Target, UPF0235 protein DEALK_10200: MSQAYVNFRVQPGAKKTEAVGFYAGSIKIKVAAVPEKGAANAALIEYLSRELGLPKDAIQIIRGHFGRNKSVAFEGLTPEEVKRRLIP

Starting binder, a 121-residue nanobody: QVQLVESGGGLVQAGGSLRLSCAASGFTRRILEMHWYRQAPGKEREWVAAIVVVDGTTHYADSVKGRFTISRDNAKNTVYLQMNSLKPEDTAVYYCNVMVQKDDDDYEEYWGQGTQVTVSA

Predicted starting complex, target first:
Amino acid sequence: MSQAYVNFRVQPGAKKTEAVGFYAGSIKIKVAAVPEKGAANAALIEYLSRELGLPKDAIQIIRGHFGRNKSVAFEGLTPEEVKRRLIP
Amino acid sequence: QVQLVESGGGLVQAGGSLRLSCAASGFTRRILEMHWYRQAPGKEREWVAAIVVVDGTTHYADSVKGRFTISRDNAKNTVYLQMNSLKPEDTAVYYCNVMVQKDDDDYEEYWGQGTQVTVSA
Repeated sequence: MSQAYVNFRVQPGAKKTEAVGFYAGSIKIKVAAVPEKGAANAALIEYLSRELGLPKDAIQIIRGHFGRNKSVAFEGLTPEEVKRRLIP
Repeated sequence: QVQLVESGGGLVQAGGSLRLSCAASGFTRRILEMHWYRQAPGKEREWVAAIVVVDGTTHYADSVKGRFTISRDNAKNTVYLQMNSLKPEDTAVYYCNVMVQKDDDDYEEYWGQGTQVTVSA
């Protein structure tokens, strides 16, 4: 089946990792990680894995690895399911 | 002047191969990522493959995994898409997309004009 793609705006340096709403058509996520891009990417994947009930290898950042605006591919859920679970 | 020029498209039988090229020129800032997208008639544009320039990491859409390979020639600032085992479902206009550093945490996107790939049964 095809992957679901969802756009995120990531803000590192937060106390707690959490989805906080929509930002310009993307899901805004505050990430509890130092503002180094590798750490923020790892923290994002771990959070999404936990919140969505997906293994980490079903979650892949495919675009924007070095920017705050990221596209993430998900296996096993539709884009609507991802959005609903993260921002009920 | 920034230019992205795709080439290598054409008509091919199912099971055949094509190699697309995207030559990037006129960029004065660092290229961060290079992507291929495609758009079939009446459908939305879909992502196909990515290469992260700094470390060569690649990513692929599930529909093309194992059949397509993205690669880059650093000396020529050119990205390639080797497409093997082509299917009629791969018929589309293929677009090159380049992400260029704007600021420390920001980027700009540039798109090519596209190259047609047609796969006959």

The site centers on a target strand running from Gln60 to Arg63 and the loop that follows, Gly64 to Arg68. Nearby target residues include Gln3, Tyr5, Arg9, Lys37, Asn69 and Glu75. The nanobody meets this surface with its framework and its three variable loops, CDR1, CDR2 and CDR3. Numbering is sequential along each chain and follows no antibody scheme.

All structures and binding effects here are computed, and none is measured. Each trial modifies the best design so far, called the reference, and is compared with it.

## Trial 1: Position 99

What happens when CDR3 methionine 99 changes to leucine?

Prediction: The substitution is favored by the calculation. Both side chains lie against target Arg63, so the partner is unchanged. Leucine is less flexible and may fit the arginine's hydrocarbon stem at a lower cost in freedom of motion. Leu99 joins the reference.

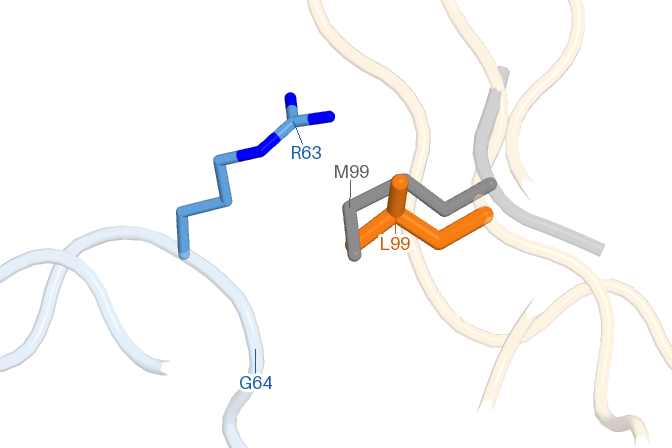
Methionine 99 to leucine beside target Arg63 and Gly64, with the old side chain gray, the new one orange and target residues blue. Throughout, dashed lines are the polar contacts of just the one model drawn; the description keeps to bonds found in a majority of the models.

## Trial 2: Positions 50 and 107

How does CDR2 alanine 50 to leucine fare alongside CDR3 tyrosine 107 to phenylalanine?

Prediction: The pair brings a large predicted loss, and no reliable complex emerges. In the reference, Ala50 grazes target Ile62, while Tyr107 rests on target Gly64, Gly67 and Asn69 and hydrogen-bonds to the Asn69 backbone. Crowding by leucine, loss of the tyrosine hydroxyl, or both could be responsible.

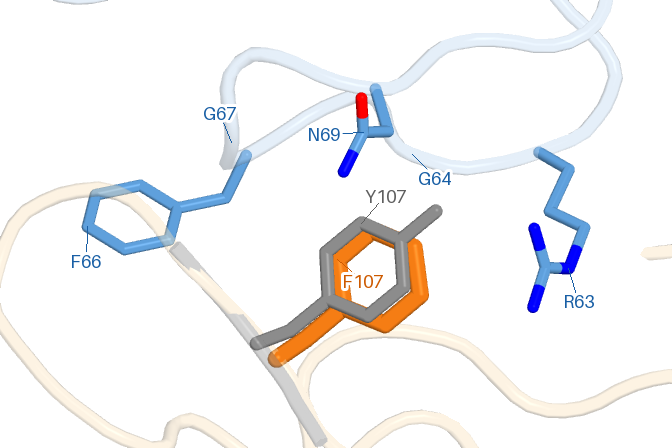
Tyrosine 107 to phenylalanine, with target Gly64, Gly67 and Asn69.

## Trial 3: Positions 55 and 105

What follows from CDR2 aspartate 55 to glycine with CDR3 aspartate 105 to tyrosine?

Prediction: Predicted affinity is essentially unchanged, and the reference stays. Neither residue at 55 holds a steady target contact. Tyr105 gives up aspartate's salt bridge to target Arg68 but keeps the packing and a hydrogen bond between their backbones. Binder Val54 also leaves target Phe66. The salt bridge appears dispensable, although opposing effects could be cancelling.

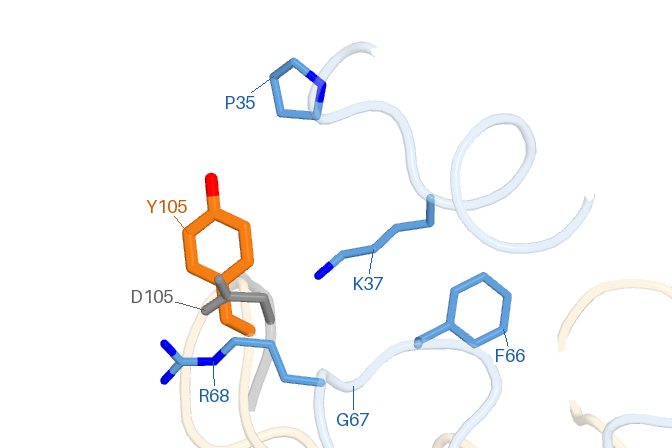
Aspartate 105 to tyrosine, with target Lys37, Gly67 and Arg68.

## Trial 4: Position 106

What does CDR3 aspartate 106 to glutamate do?

Prediction: This variant outperforms the reference in silico. Asp106 forms a salt bridge with target Arg68, whereas Glu106 forms one with target Arg9. The extra methylene probably lets the same charge reach an arginine of its own, leaving Arg68 to binder Asp105. Glu106 is carried forward with Leu99.

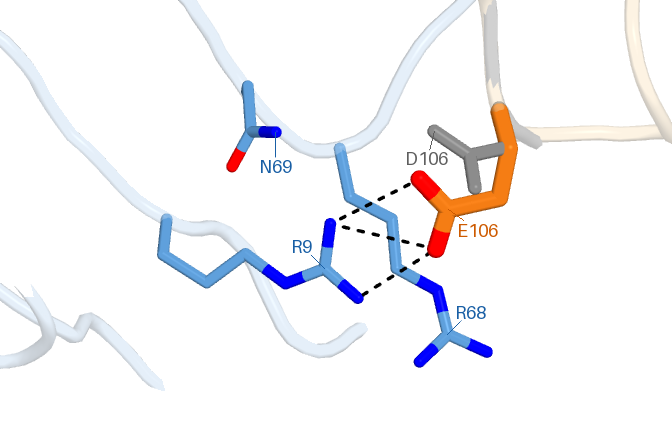
Aspartate 106 to glutamate, with target Arg9, Arg68 and Asn69.

## Trial 5: Positions 59 and 106

Where do CDR2 histidine 59 to tryptophan and CDR3 glutamate 106 to alanine take the design?

Prediction: Predicted affinity falls sharply. His59 packs against target Ile62 and hydrogen-bonds to target His65; the bulkier tryptophan only leans on His65. Alanine, short and uncharged, loses the bridge to target Arg9. Both positions surrender contacts, so neither can take the blame alone.

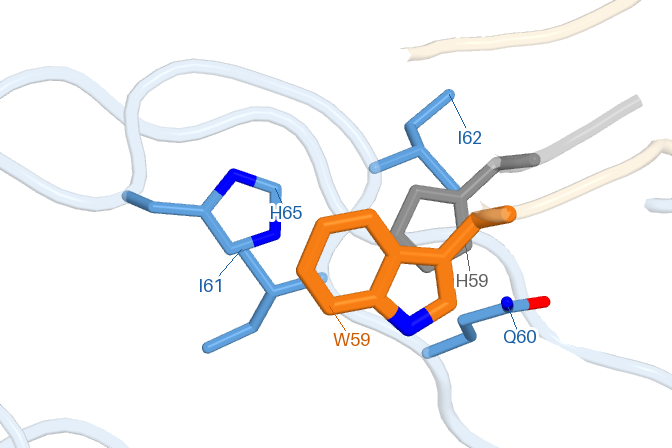
Histidine 59 to tryptophan, with target Ile62 and His65.

## Trial 6: Positions 57 and 106

What if CDR2 threonine 57 goes to serine and CDR3 glutamate 106 to aspartate?

Prediction: The calculation strongly disfavors the pair. Position 57 has no steady target contact either way. Asp106 loses target Arg9 and merely brushes Asn69, while binder His59 leaves target Ile62 and binder Tyr107 leaves target Gly67. Shortening the acid undoes trial 4, but the size of the loss suggests that serine may contribute too.

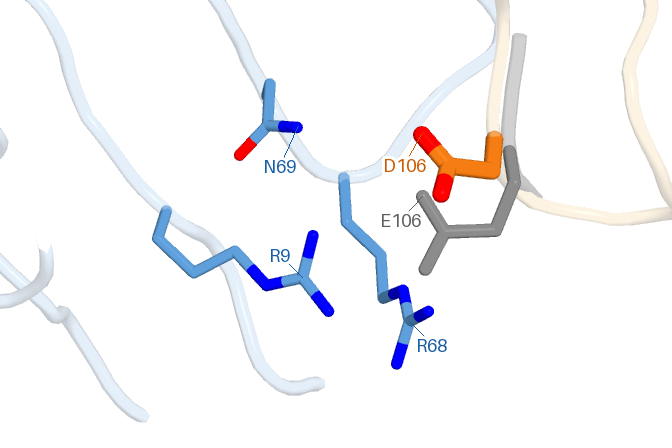
Glutamate 106 to aspartate, with target Arg9, Arg68 and Asn69.

## Trial 7: Position 97

How is CDR3 asparagine 97 to aspartate received?

Prediction: The variant is a poorer predicted binder. A hydrogen bond to target Arg63 becomes a salt bridge, so the contacts alone do not explain the loss. Binder Glu109 already pairs with that arginine, and in this background another acid may not repay the cost of shedding its water.

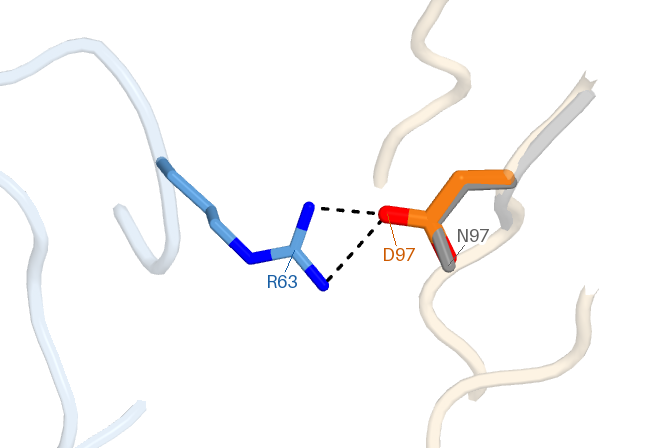
Asparagine 97 to aspartate, with target Arg63.

## Trial 8: Position 50

What comes of CDR2 alanine 50 to tryptophan?

Prediction: It underperforms heavily in silico, with no dependable binding geometry. Alanine touches target Ile62 only lightly, but that need not mean there is space to fill. A large, rigid ring probably cannot fit here, which also casts suspicion on the leucine of trial 2.

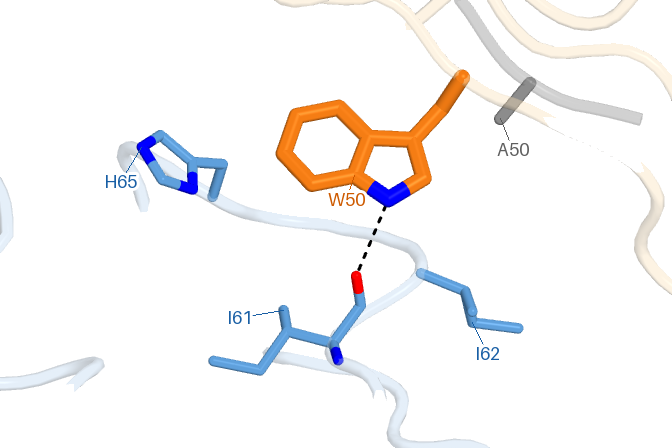
Alanine 50 to tryptophan, with target Ile61, Ile62 and His65.

## Trial 9: Positions 99 and 105

Within CDR3, what is the effect of leucine 99 to valine plus aspartate 105 to glutamate?

Prediction: A large predicted loss follows, and the binder cannot be placed with confidence. Valine may be too short to replace leucine against target Arg63, and glutamate might disturb the backbone pairing with target Arg68. The apparent tolerance of tyrosine at 105 points toward valine, but neither substitution is isolated.

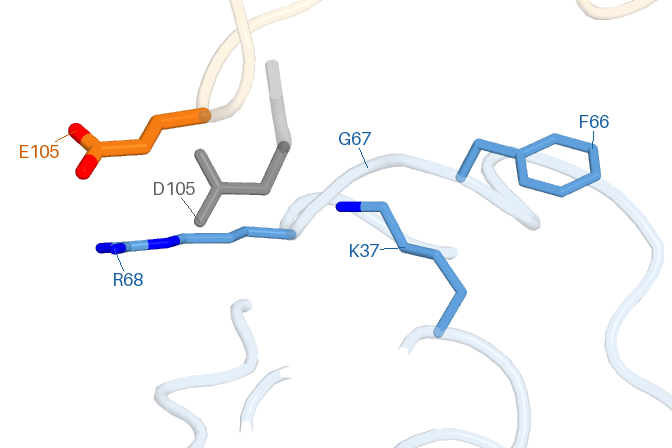
Aspartate 105 to glutamate, laid onto the reference pose, with target Lys37 and Arg68.

## Trial 10: Position 50

How does the design respond to CDR2 alanine 50 to lysine?

Prediction: Predicted affinity drops steeply, again without a trustworthy complex. Lysine brings length and positive charge to a spot beside hydrophobic target Ile62. Leucine, tryptophan and lysine differ in chemistry but are all larger than alanine, making lack of room the simplest shared explanation.

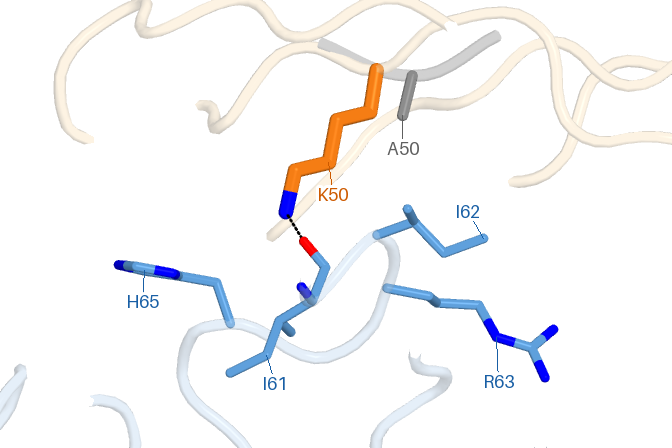
Alanine 50 to lysine, with target Ile62, Arg63 and His65.

## Trial 11: Position 109

What results from CDR3 glutamate 109 to glutamine?

Prediction: The substitution is strongly disfavored by the calculation. Glutamine keeps the shape but removes the charge, and the salt bridge to target Arg63 disappears. The binder adopts a different pose, with Gln109 hydrogen-bonding to target Gln3 and Gln60. The bridge seems to help fix the binder's orientation.

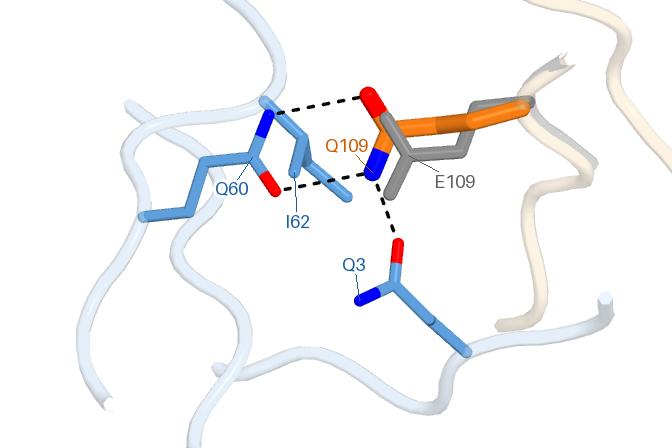
Glutamate 109 to glutamine, with the old binder laid onto the new pose, beside target Gln3 and Gln60.

## Trial 12: Positions 59 and 107

What happens with CDR2 histidine 59 to asparagine and CDR3 tyrosine 107 to isoleucine?

Prediction: Together they make a much poorer predicted binder. Asn59 only skims target residues 60 to 62 and His65, replacing firmer packing and a hydrogen bond. Ile107 contacts target Phe66 and Gly67 but loses Gly64 and Asn69. A flat ring plausibly suits this glycine-rich loop better, though either substitution could drive the loss.

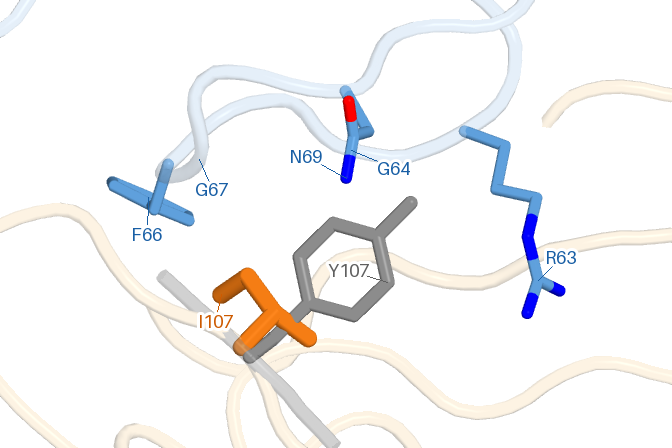
Tyrosine 107 to isoleucine, with target Gly64, Phe66, Gly67 and Asn69.

## Trial 13: Position 33

How does CDR1 glutamate 33 to glutamine compare?

Prediction: Predicted affinity falls a long way, and no convincing pose is found. Glu33 lies against target Arg63 and His65, hydrogen-bonding to His65 and to the backbone at Gly64 and His65. Glutamine replaces one accepting oxygen with a donor group and removes the charge, which probably breaks this network.

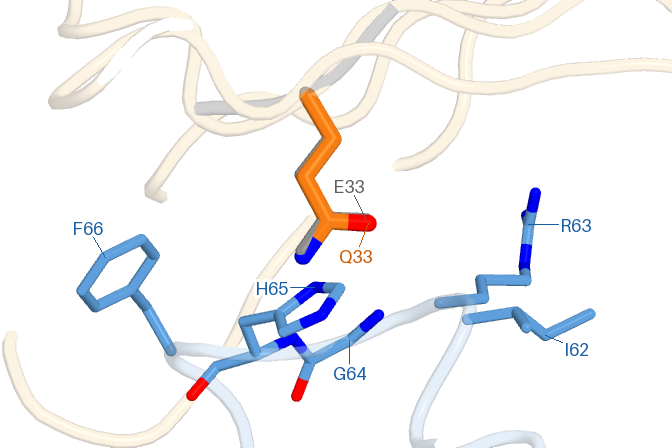
Glutamate 33 to glutamine, laid onto the reference pose, with target Arg63, Gly64 and His65.

## Trial 14: Position 32

What does CDR1 leucine 32 to alanine change?

Prediction: The result is a predicted loss. Leucine packs against target Phe66, whereas alanine keeps no steady contact. A methyl group is probably too short to help cover that hydrophobic ring.

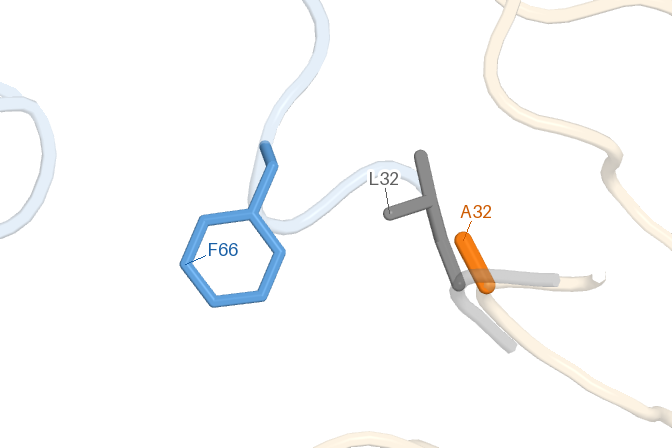
Leucine 32 to alanine, with target Phe66.

## Trial 15: Position 97

How does CDR3 asparagine 97 to histidine perform?

Prediction: It underperforms by a wide margin in silico. Both residues hydrogen-bond to target Arg63, so the contacts leave the loss unexplained. The larger ring may crowd the other binder side chains gathered around that arginine.

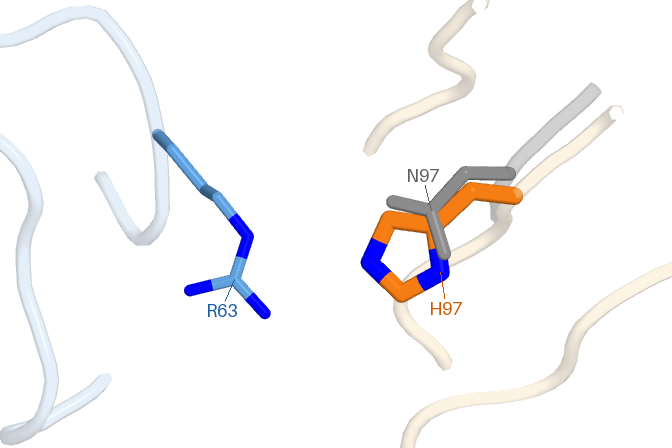
Asparagine 97 to histidine, with target Arg63.

## Trial 16: Positions 32 and 106

What about CDR1 leucine 32 to isoleucine with CDR3 glutamate 106 to asparagine?

Prediction: The combination gives a large predicted loss. Ile32 makes only glancing contact with target Phe66, and neutral Asn106 scarcely reaches target Arg9. A new salt bridge between binder Lys65 and target Glu75 does not compensate. Both weakened contacts may matter, in unknown proportions.

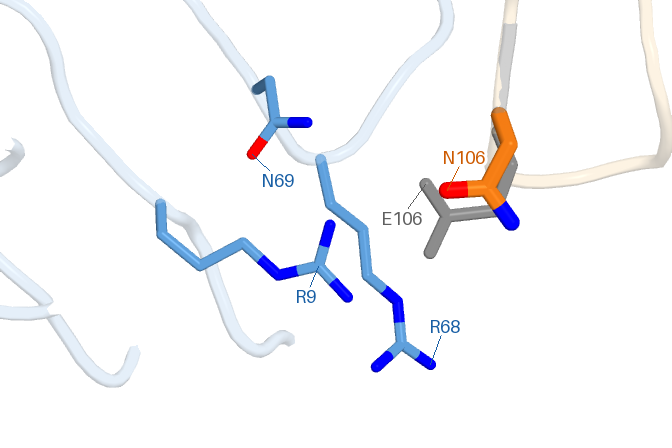
Glutamate 106 to asparagine, with target Arg9, Arg68 and Asn69.

## Trial 17: Positions 59 and 97

What follows from CDR2 histidine 59 to leucine with CDR3 asparagine 97 to aspartate?

Prediction: Predicted affinity rises, and both substitutions are kept. Leu59 retains the packing on target Ile62 without the hydrogen bond to His65. Asp97 forms a salt bridge with target Arg63, while binder Asp105 loses its bridge to target Arg68.

Because Asp97 alone is disfavored in trial 7, leucine makes the difference in this background, perhaps by matching hydrophobic Ile62 better. Leu59 is never tried alone, so whether Asp97 now helps remains open.

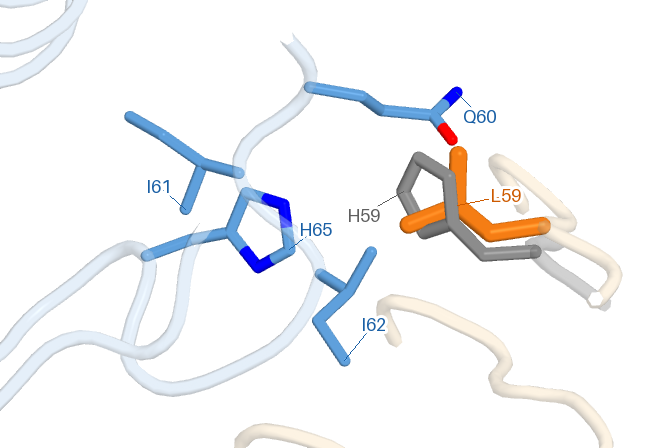
Histidine 59 to leucine, with target Ile62 and His65.

## The resulting design

Trial 17 gives the best design overall: QVQLVESGGGLVQAGGSLRLSCAASGFTRRILEMHWYRQAPGKEREWVAAIVVVDGTTLYADSVKGRFTISRDNAKNTVYLQMNSLKPEDTAVYYCDVLVQKDDDEYEEYWGQGTQVTVSA

It carries Leu59, Asp97, Leu99 and Glu106. It is a far better predicted binder than the starting nanobody, although its modelled interface is only moderately certain.

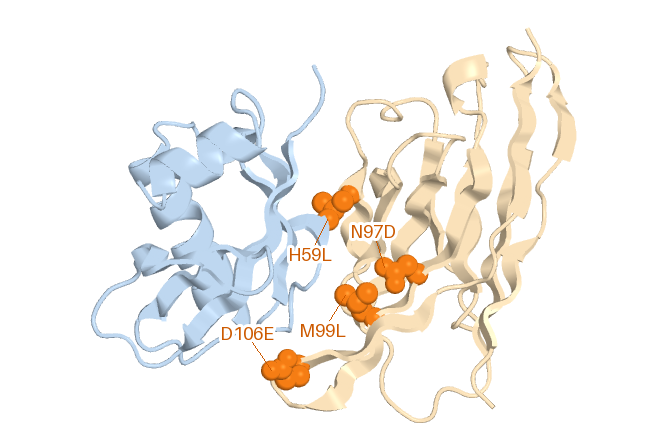
The final complex, with the target pale blue, the binder pale orange and side chains that differ from the start as orange spheres.

## What does this target want?

The predictions favor a binder built around target Arg63 and the loop after it. Binder Glu33 and Glu109 need their carboxylates, since glutamine at either is heavily disfavored. Leu99 packs against the arginine, supported by binder His35 and Tyr37. Position 97 suits a small polar side chain, with aspartate favored only in the company of Leu59.

On the hydrophobic patches, the calculation favors binder Leu32 against target Phe66, and binder Leu59 joining Trp47 against target Ile62. In CDR3, it favors glutamate at 106, long enough to reach target Arg9. Tyr107 is worth retaining along the glycine-rich loop, although its replacements appear only in pairs. At 105, backbone pairing with target Arg68 seems to matter more than charge.

The predictions argue against enlarging Ala50, placing histidine at 97, trimming Leu32 and neutralizing the key glutamates. They also warn that an added salt bridge does not guarantee a gain.